# Reading the interface of a minibinder for a bacterial cupin

The target is a bacterial cupin type-2 domain-containing protein: MIIDFNDIEETRIKGFKGGQGELLTRNYADEKVRIMKSILRPGASSGPHTHEGNCEIMYILKGELTYHYDGKTEVARAGQVHYCPTTHRHYFENLTAEDVEYLAIVPEHH

The starting design is an 85-residue minibinder: GIREHIISLLQQAISIIENNSPAEKVAEAKEAVRLAFLNEITAQQRDILMFLYGSLEDLAGYEVSPEEKQDMIDRMREHIEILRQ

Predicted structure:
Amino acid sequence: MIIDFNDIEETRIKGFKGGQGELLTRNYADEKVRIMKSILRPGASSGPHTHEGNCEIMYILKGELTYHYDGKTEVARAGQVHYCPTTHRHYFENLTAEDVEYLAIVPEHH
Amino acid sequence: GIREHIISLLQQAISIIENNSPAEKVAEAKEAVRLAFLNEITAQQRDILMFLYGSLEDLAGYEVSPEEKQDMIDRMREHIEILRQ
Repeated sequence: MIIDFNDIEETRIKGFKGGQGELLTRNYADEKVRIMKSILRPGASSGPHTHEGNCEIMYILKGELTYHYDGKTEVARAGQVHYCPTTHRHYFENLTAEDVEYLAIVPEHH
Repeated sequence: GIREHIISLLQQAISIIENNSPAEKVAEAKEAVRLAFLNEITAQQRDILMFLYGSLEDLAGYEVSPEEKQDMIDRMREHIEILRQ
């Protein structure tokens, strides 16, 4: 199947996962996966959260995102992937002056 | 049918929040919602399940504020009313 995010309505989320600022996102979901194309505004962040029964794969499309993952701080840039395995905790923030665009995929571990 | 099942899942989630149920109950509800996607569902039902699954994910993943919990409950009740129409 083909997922065309242009056919999915954009949703604005303030304080994603208990974070700060705004996330704009277009979401597909079924019983196996959530697939999200997102824009994280300058200064915005997710809150810290743990993945249970799933994981998160984030491919950076544009810009750079600062990740806080298991006590480490790392930067992922366009073309790079951040991977948060199940039972791990992470949060991320846009510390730049530009929008960051990414694709996030959350496969379910059933 | 599936409409009544989704209403039941929304009611289960409201009860979980109101009773501050343990993590095991959140995980059970989340699994039930995930499996509900296997049904033949309308676009409206899919949107409701996505909201409900996301709410349970939040409850499992971090300490959701009392204000956010109340907003979740209010929206779940609104979805129940929509489905009963």

The site spans target strands bearing Asn27 to Asp30, Arg34, Met36 and Thr50, and loops bearing Lys17, Glu31, Glu52, Asn54 and Glu108. Binder helix 2 lies against target Glu31, while helix 3 runs from target Ala29 past Arg34 to Thr50. All structures and binding effects here are computed from models, not measured. The starting design is the first running best.

## Variant 1

Problem: What happens when helix 3 takes p.Tyr53His, p.Glu57Val and p.Gly61Thr?

Solution: Predicted affinity falls sharply. Originally, binder Tyr53 hydrogen-bonds to target Glu108, Glu57 to target Asn54, and the Gly61 backbone to that of target Thr50. The variant cannot be placed reliably, and no single edit can be blamed.

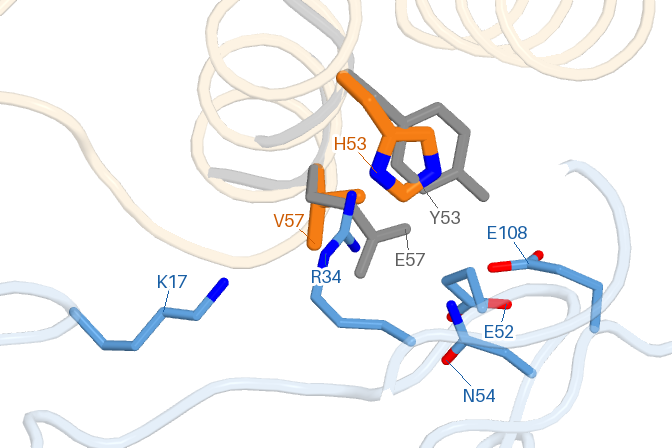
Edits p.Tyr53His and p.Glu57Val on the earlier pose, old side chains gray and new orange, with target Arg34, Asn54 and Glu108 blue. Each close-up shows one of several predicted models, with close polar atoms joined by dashes; some don't hold up in repeat predictions, and the text doesn't count them.

## Variant 2

Problem: How does p.Gly54Gln, in helix 3, fare?

Solution: The calculation strongly disfavors it. Binder Gly54 only grazes target Arg34, and glutamine adds a neutral polar side chain there. With no dependable pose, the contacts leave the loss unexplained.

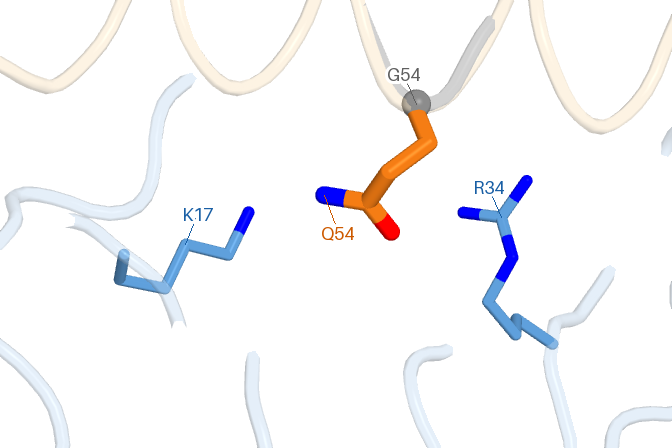
Edit p.Gly54Gln on the earlier pose, with target Lys17 and Arg34.

## Variant 3

Problem: What about p.Glu31His and p.Phe37Tyr in helix 2, with p.Asp58Gln in helix 3?

Solution: The predicted loss is large, and the pose uncertain. Beforehand, binder Phe37 rests on target Asp30 and Glu31, binder Asp58 pairs with target Lys17, and binder Glu31 has no lasting partner. Neutralizing Asp58 or adding a ring hydroxyl could each be costly.

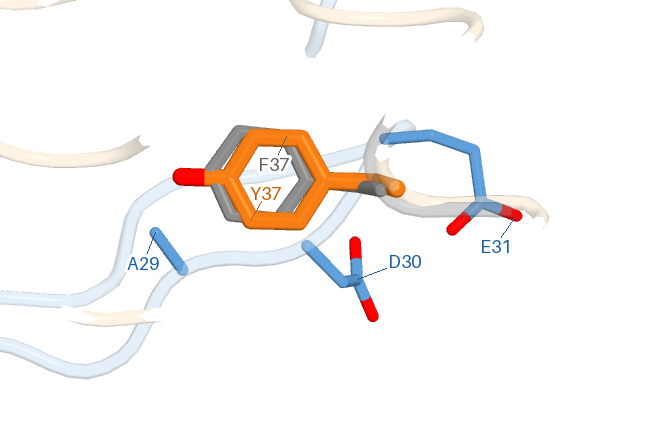
Edit p.Phe37Tyr on the earlier pose, with target Ala29, Asp30 and Glu31.

## Variant 4

Problem: What does p.Tyr53Ile do alone?

Solution: Predicted binding is greatly reduced, with no trustworthy pose. Binder Tyr53 lies against target Arg34 and Glu108, hydrogen-bonding to the latter. Isoleucine is shorter and nonpolar, so this particular interface seems to depend on the tyrosine's contacts.

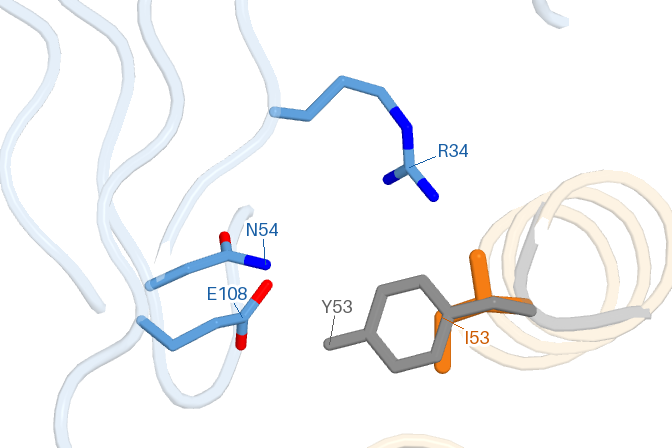
Edit p.Tyr53Ile on the earlier pose, with target Arg34, Asn54 and Glu108.

## Variant 5

Problem: And p.Gly61His, at the end of helix 3?

Solution: Predicted affinity drops steeply. Binder Gly61 meets target Thr50 backbone to backbone. A bulky ring may hinder that close approach, though no reliable pose confirms it.

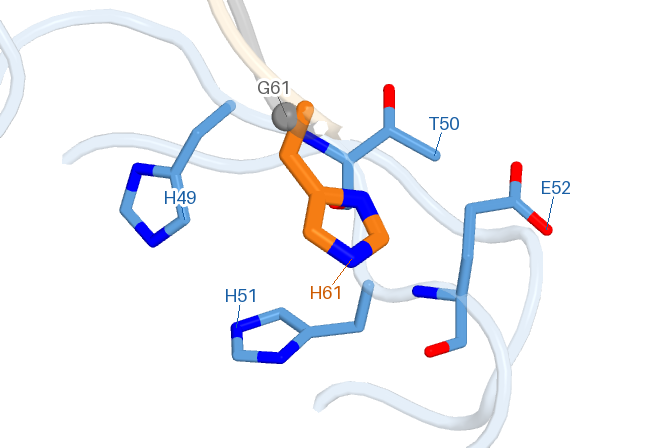
Edit p.Gly61His on the earlier pose, with target His49, Thr50, His51 and Glu52.

## Variant 6

Problem: Where do p.Tyr53Arg, p.Glu57Arg and p.Gly61Tyr lead?

Solution: Predicted binding is reduced, and the placement is doubtful. The edits replace the partners of target Glu108, Asn54 and Thr50. Added positive charge near target Arg34 may be repelled, but the effects cannot be separated.

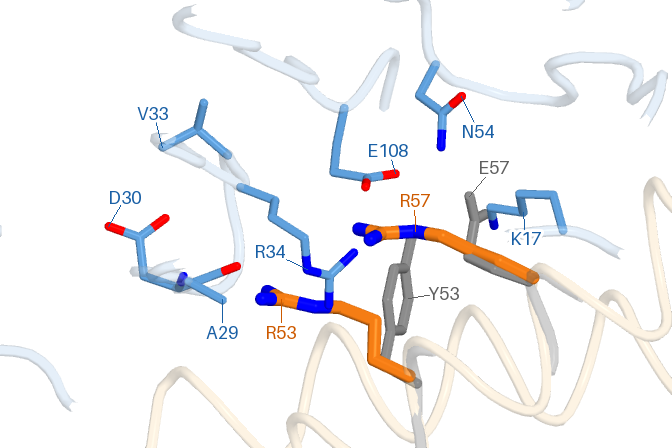
Edits p.Tyr53Arg and p.Glu57Arg on the earlier pose, with target Lys17, Arg34, Asn54 and Glu108.

## Variant 7

Problem: How does helix 3 respond to p.Arg46Tyr?

Solution: A large predicted loss follows. Binder Arg46 hydrogen-bonds to the backbone of target Ala29, which a rigid tyrosine may be unable to do. The variant has no well-defined pose.

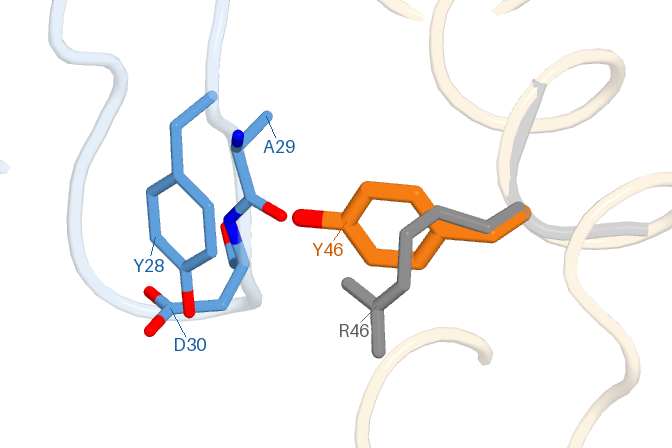
Edit p.Arg46Tyr on the earlier pose, with target Tyr28, Ala29 and Asp30.

## Variant 8

Problem: What comes of p.Tyr62Glu, in the loop after helix 3?

Solution: It is heavily disfavored by the calculation, and its pose is unresolved. Binder Tyr62 covers target Lys17 and Gly18. Glutamate could attract the lysine, but the ring's broad surface apparently matters more.

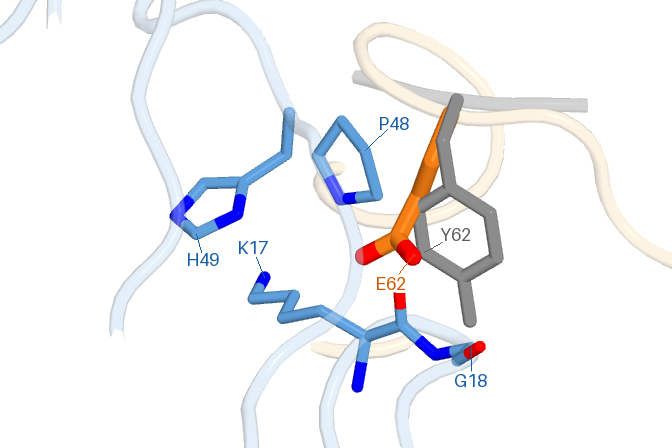
Edit p.Tyr62Glu on the earlier pose, with target Lys17, Gly18, Pro48 and His49.

## Variant 9

Problem: What is the effect of p.Ser15Asp, in helix 1?

Solution: Predicted binding is essentially unchanged. Neither residue keeps contact with the target, although binder Tyr62 gains a hydrogen bond to the backbone of target Gly18. The starting design remains the running best.

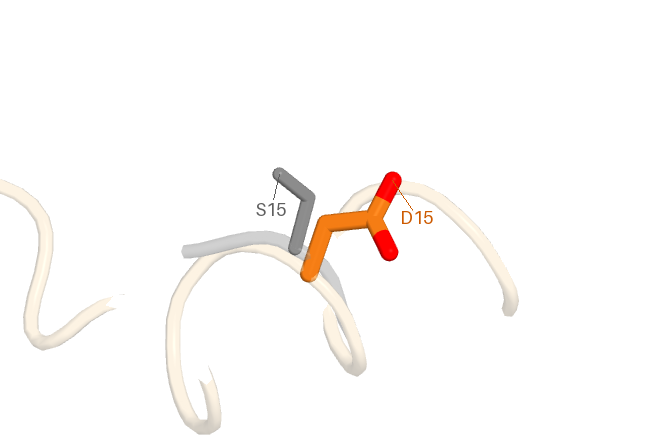
Edit p.Ser15Asp, with no target residue near enough to draw.

## Variant 10

Problem: How do p.Ala23Arg and p.Ala27Arg in helix 2 fare with p.Asp47Gln in helix 3?

Solution: Predicted affinity rises, and this becomes the running best. None of the old residues steadily touches the target. Now both arginines form salt bridges with target Glu52, while binder Gln47 stays unengaged. Long, positive side chains reaching an acid plausibly explain the gain, though no edit is isolated.

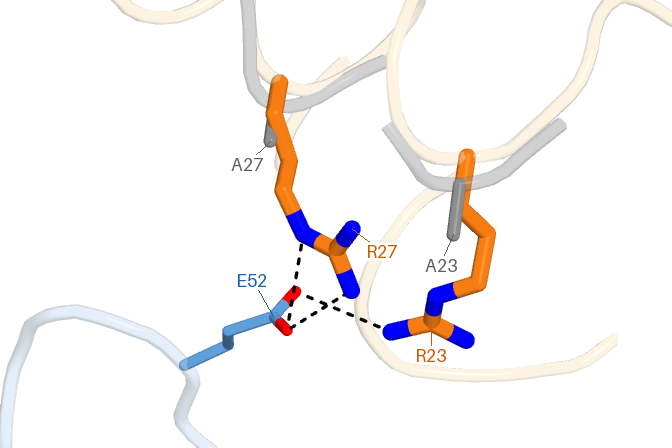
Edits p.Ala23Arg and p.Ala27Arg, with target Glu52.

## Variant 11

Problem: What follows from p.Met50Phe, in helix 3?

Solution: Predicted binding is improved, so the edit is kept. Binder Met50 lies on target Asn27, Tyr28 and Ala29; phenylalanine leaves Tyr28 but adds Arg34 and Met36, probably covering the strands better.

Elsewhere, binder Arg46 settles against target Tyr28, Gln47 bonds to the target Asn27 backbone, and Glu57 pairs with target Lys17. Binder Arg27 loses its packing on target Glu52, and binder Lys30 and Gly61 lose their hydrogen bonds.

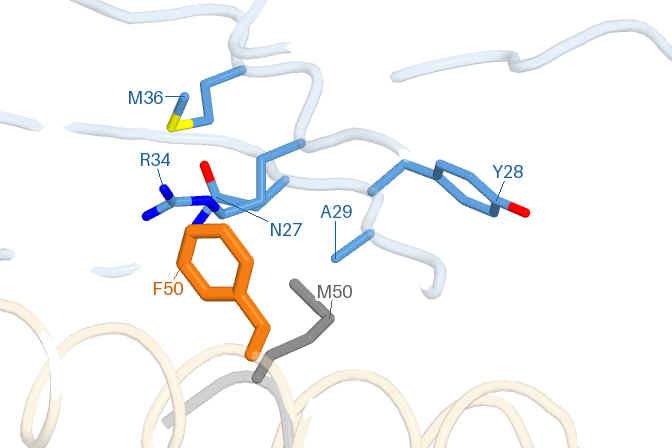
Edit p.Met50Phe, with target Asn27, Tyr28, Ala29, Arg34 and Met36.

## Variant 12

Problem: What does shortening a helix 3 acid, p.Glu57Asp, do?

Solution: Predicted affinity holds about level, and the edit is set aside. Both acids engage target Arg34 and Asn54, but aspartate gives up Lys17. Binder Gly61 regains target Thr50, and Tyr62 trades target Gly18 for His49, so the changes may cancel.

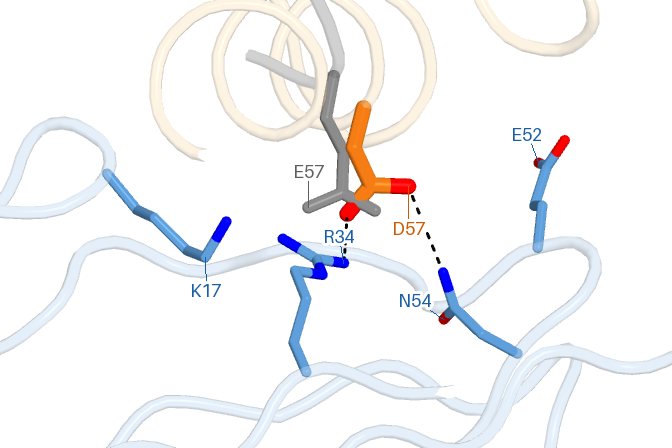
Edit p.Glu57Asp, with target Lys17, Arg34 and Asn54.

## Variant 13

Problem: How does p.Gly54Glu compare with the running best?

Solution: It brings a predicted gain and is carried forward. Where glycine has no steady partner, binder Glu54 forms salt bridges with target Lys17 and Arg34. The loss with similarly sized glutamine suggests that charge is what counts, although that edit sits in an earlier background.

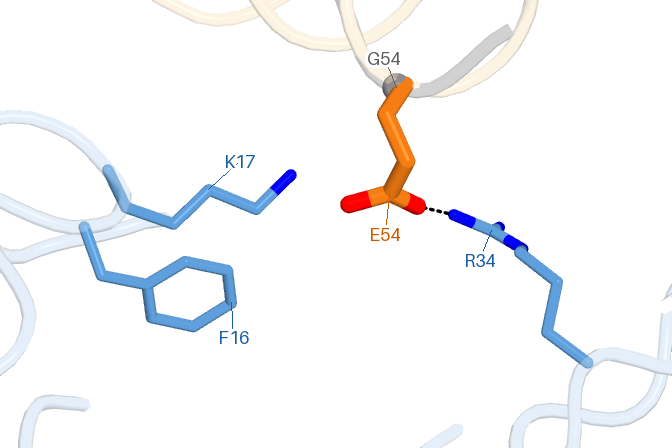
Edit p.Gly54Glu, with target Phe16, Lys17 and Arg34.

## Variant 14

Problem: What if helix 3 takes p.Gln47Met, p.Tyr53Gly and p.Glu54Ile?

Solution: Predicted affinity falls far below the running best. Binder Met47 loses the backbone bond to target Asn27, merely brushing it and Glu9. Gly53 abandons target Arg34 and Glu108, and Ile54 touches target Arg34 without the salt bridges. Any of these may contribute, and glycine may also loosen the helix.

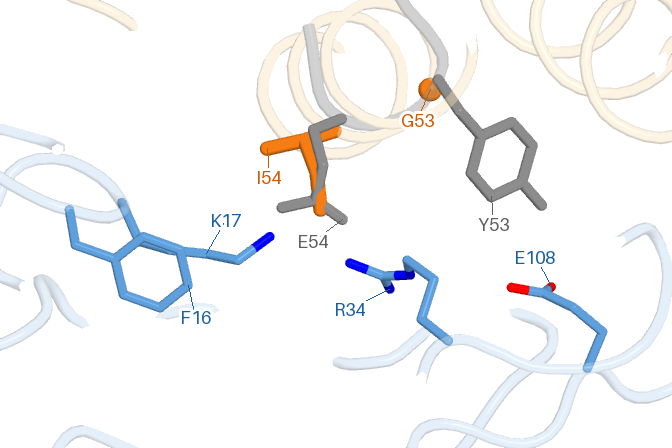
Edits p.Glu54Ile and p.Tyr53Gly, with target Lys17, Arg34 and Glu108.

## Variant 15

Problem: And p.Ala60Leu, late in helix 3?

Solution: The calculation favors it, and it joins the running best. Alanine makes no lasting contact, and leucine only skims target Glu52. The benefit may be indirect: binder Arg23 regains target Glu52, Gly61 bonds to target Thr50, and Tyr62 meets target His49, though Glu57 loses target Lys17.

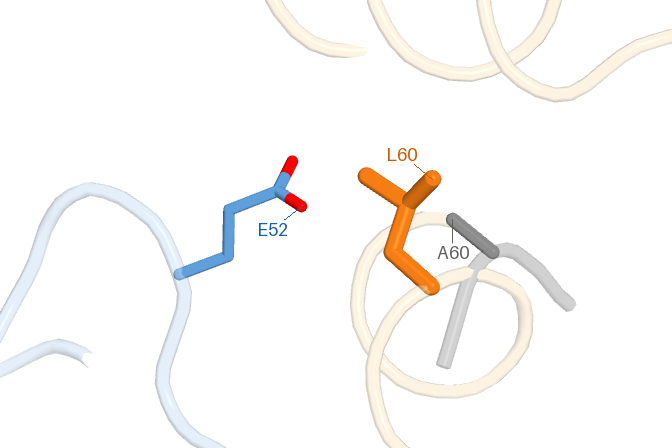
Edit p.Ala60Leu, with target Glu52.

## Variant 16

Problem: What results from p.Glu40Asp, in a loop, with p.Tyr53Ile and p.Glu57Asp?

Solution: Predicted binding is improved, and all three edits are kept. Binder position 40 stays out of contact. Ile53 retains target Arg34 but loses Glu108, while Asp57, like the glutamate, engages target Arg34 and Asn54 and sits near the like-charged Glu108.

Binder Lys30 now pairs with target Glu108, and Glu54 rests against target Arg34. Such support may explain why isoleucine, so costly in variant 4, is tolerated here, but no edit earns sole credit.

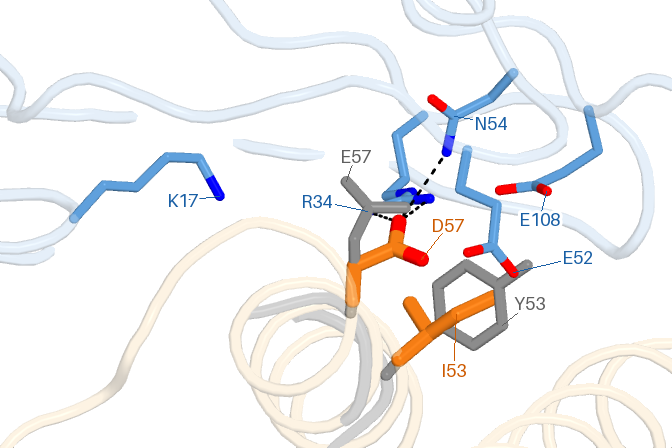
Edits p.Glu57Asp and p.Tyr53Ile, with target Arg34, Asn54 and Glu108.

## Variant 17

Problem: How does p.Glu68Asp, in helix 4, fare?

Solution: Predicted binding is about the same, so the running best stands. Binder Glu68 only grazes target Gly15, Lys17 and Gly18, and the shorter aspartate seems to lose little by withdrawing.

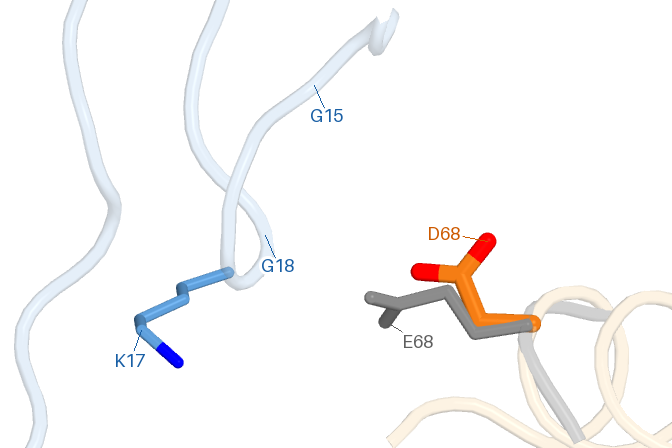
Edit p.Glu68Asp, with target Gly15, Lys17 and Gly18.

## What the target wants

The overall best is variant 16, with a confidently modelled interface and predicted binding far above the start: GIREHIISLLQQAISIIENNSPREKVREAKEAVRLAFLNDITAQQRQILFFLIESLDDLLGYEVSPEEKQDMIDRMREHIEILRQ

It carries p.Ala23Arg, p.Ala27Arg, p.Glu40Asp, p.Asp47Gln, p.Met50Phe, p.Tyr53Ile, p.Gly54Glu, p.Glu57Asp and p.Ala60Leu.

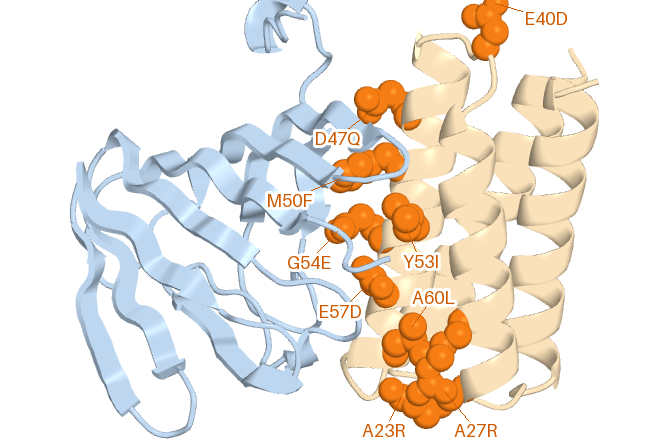
The final complex, target pale blue and binder pale orange, with side chains that differ from the start as orange spheres.

The predictions favor matching charge patch by patch: acids at binder positions 54, 57 and 58 facing target Lys17 and Arg34, arginines at 23 and 27 facing target Glu52, and lysine at 30 facing target Glu108. For packing, they favor phenylalanine at 50 on the strands, leucine at 60 beside target Glu52, and tyrosine at 62 over target Lys17. Binder Arg34, Phe37 and Leu38 surround target Glu31, while binder Arg46, Gln47 and Gly61 hydrogen-bond to the target backbone.

The calculations argue against bulk at binder position 61, tyrosine at 46, glutamate at 62 and, probably, neutral replacements for the acids at 54 and 58. Position 53 depends on context: the predictions favor tyrosine in the starting interface, and accept isoleucine in a design where other residues hold target Arg34 and Glu108.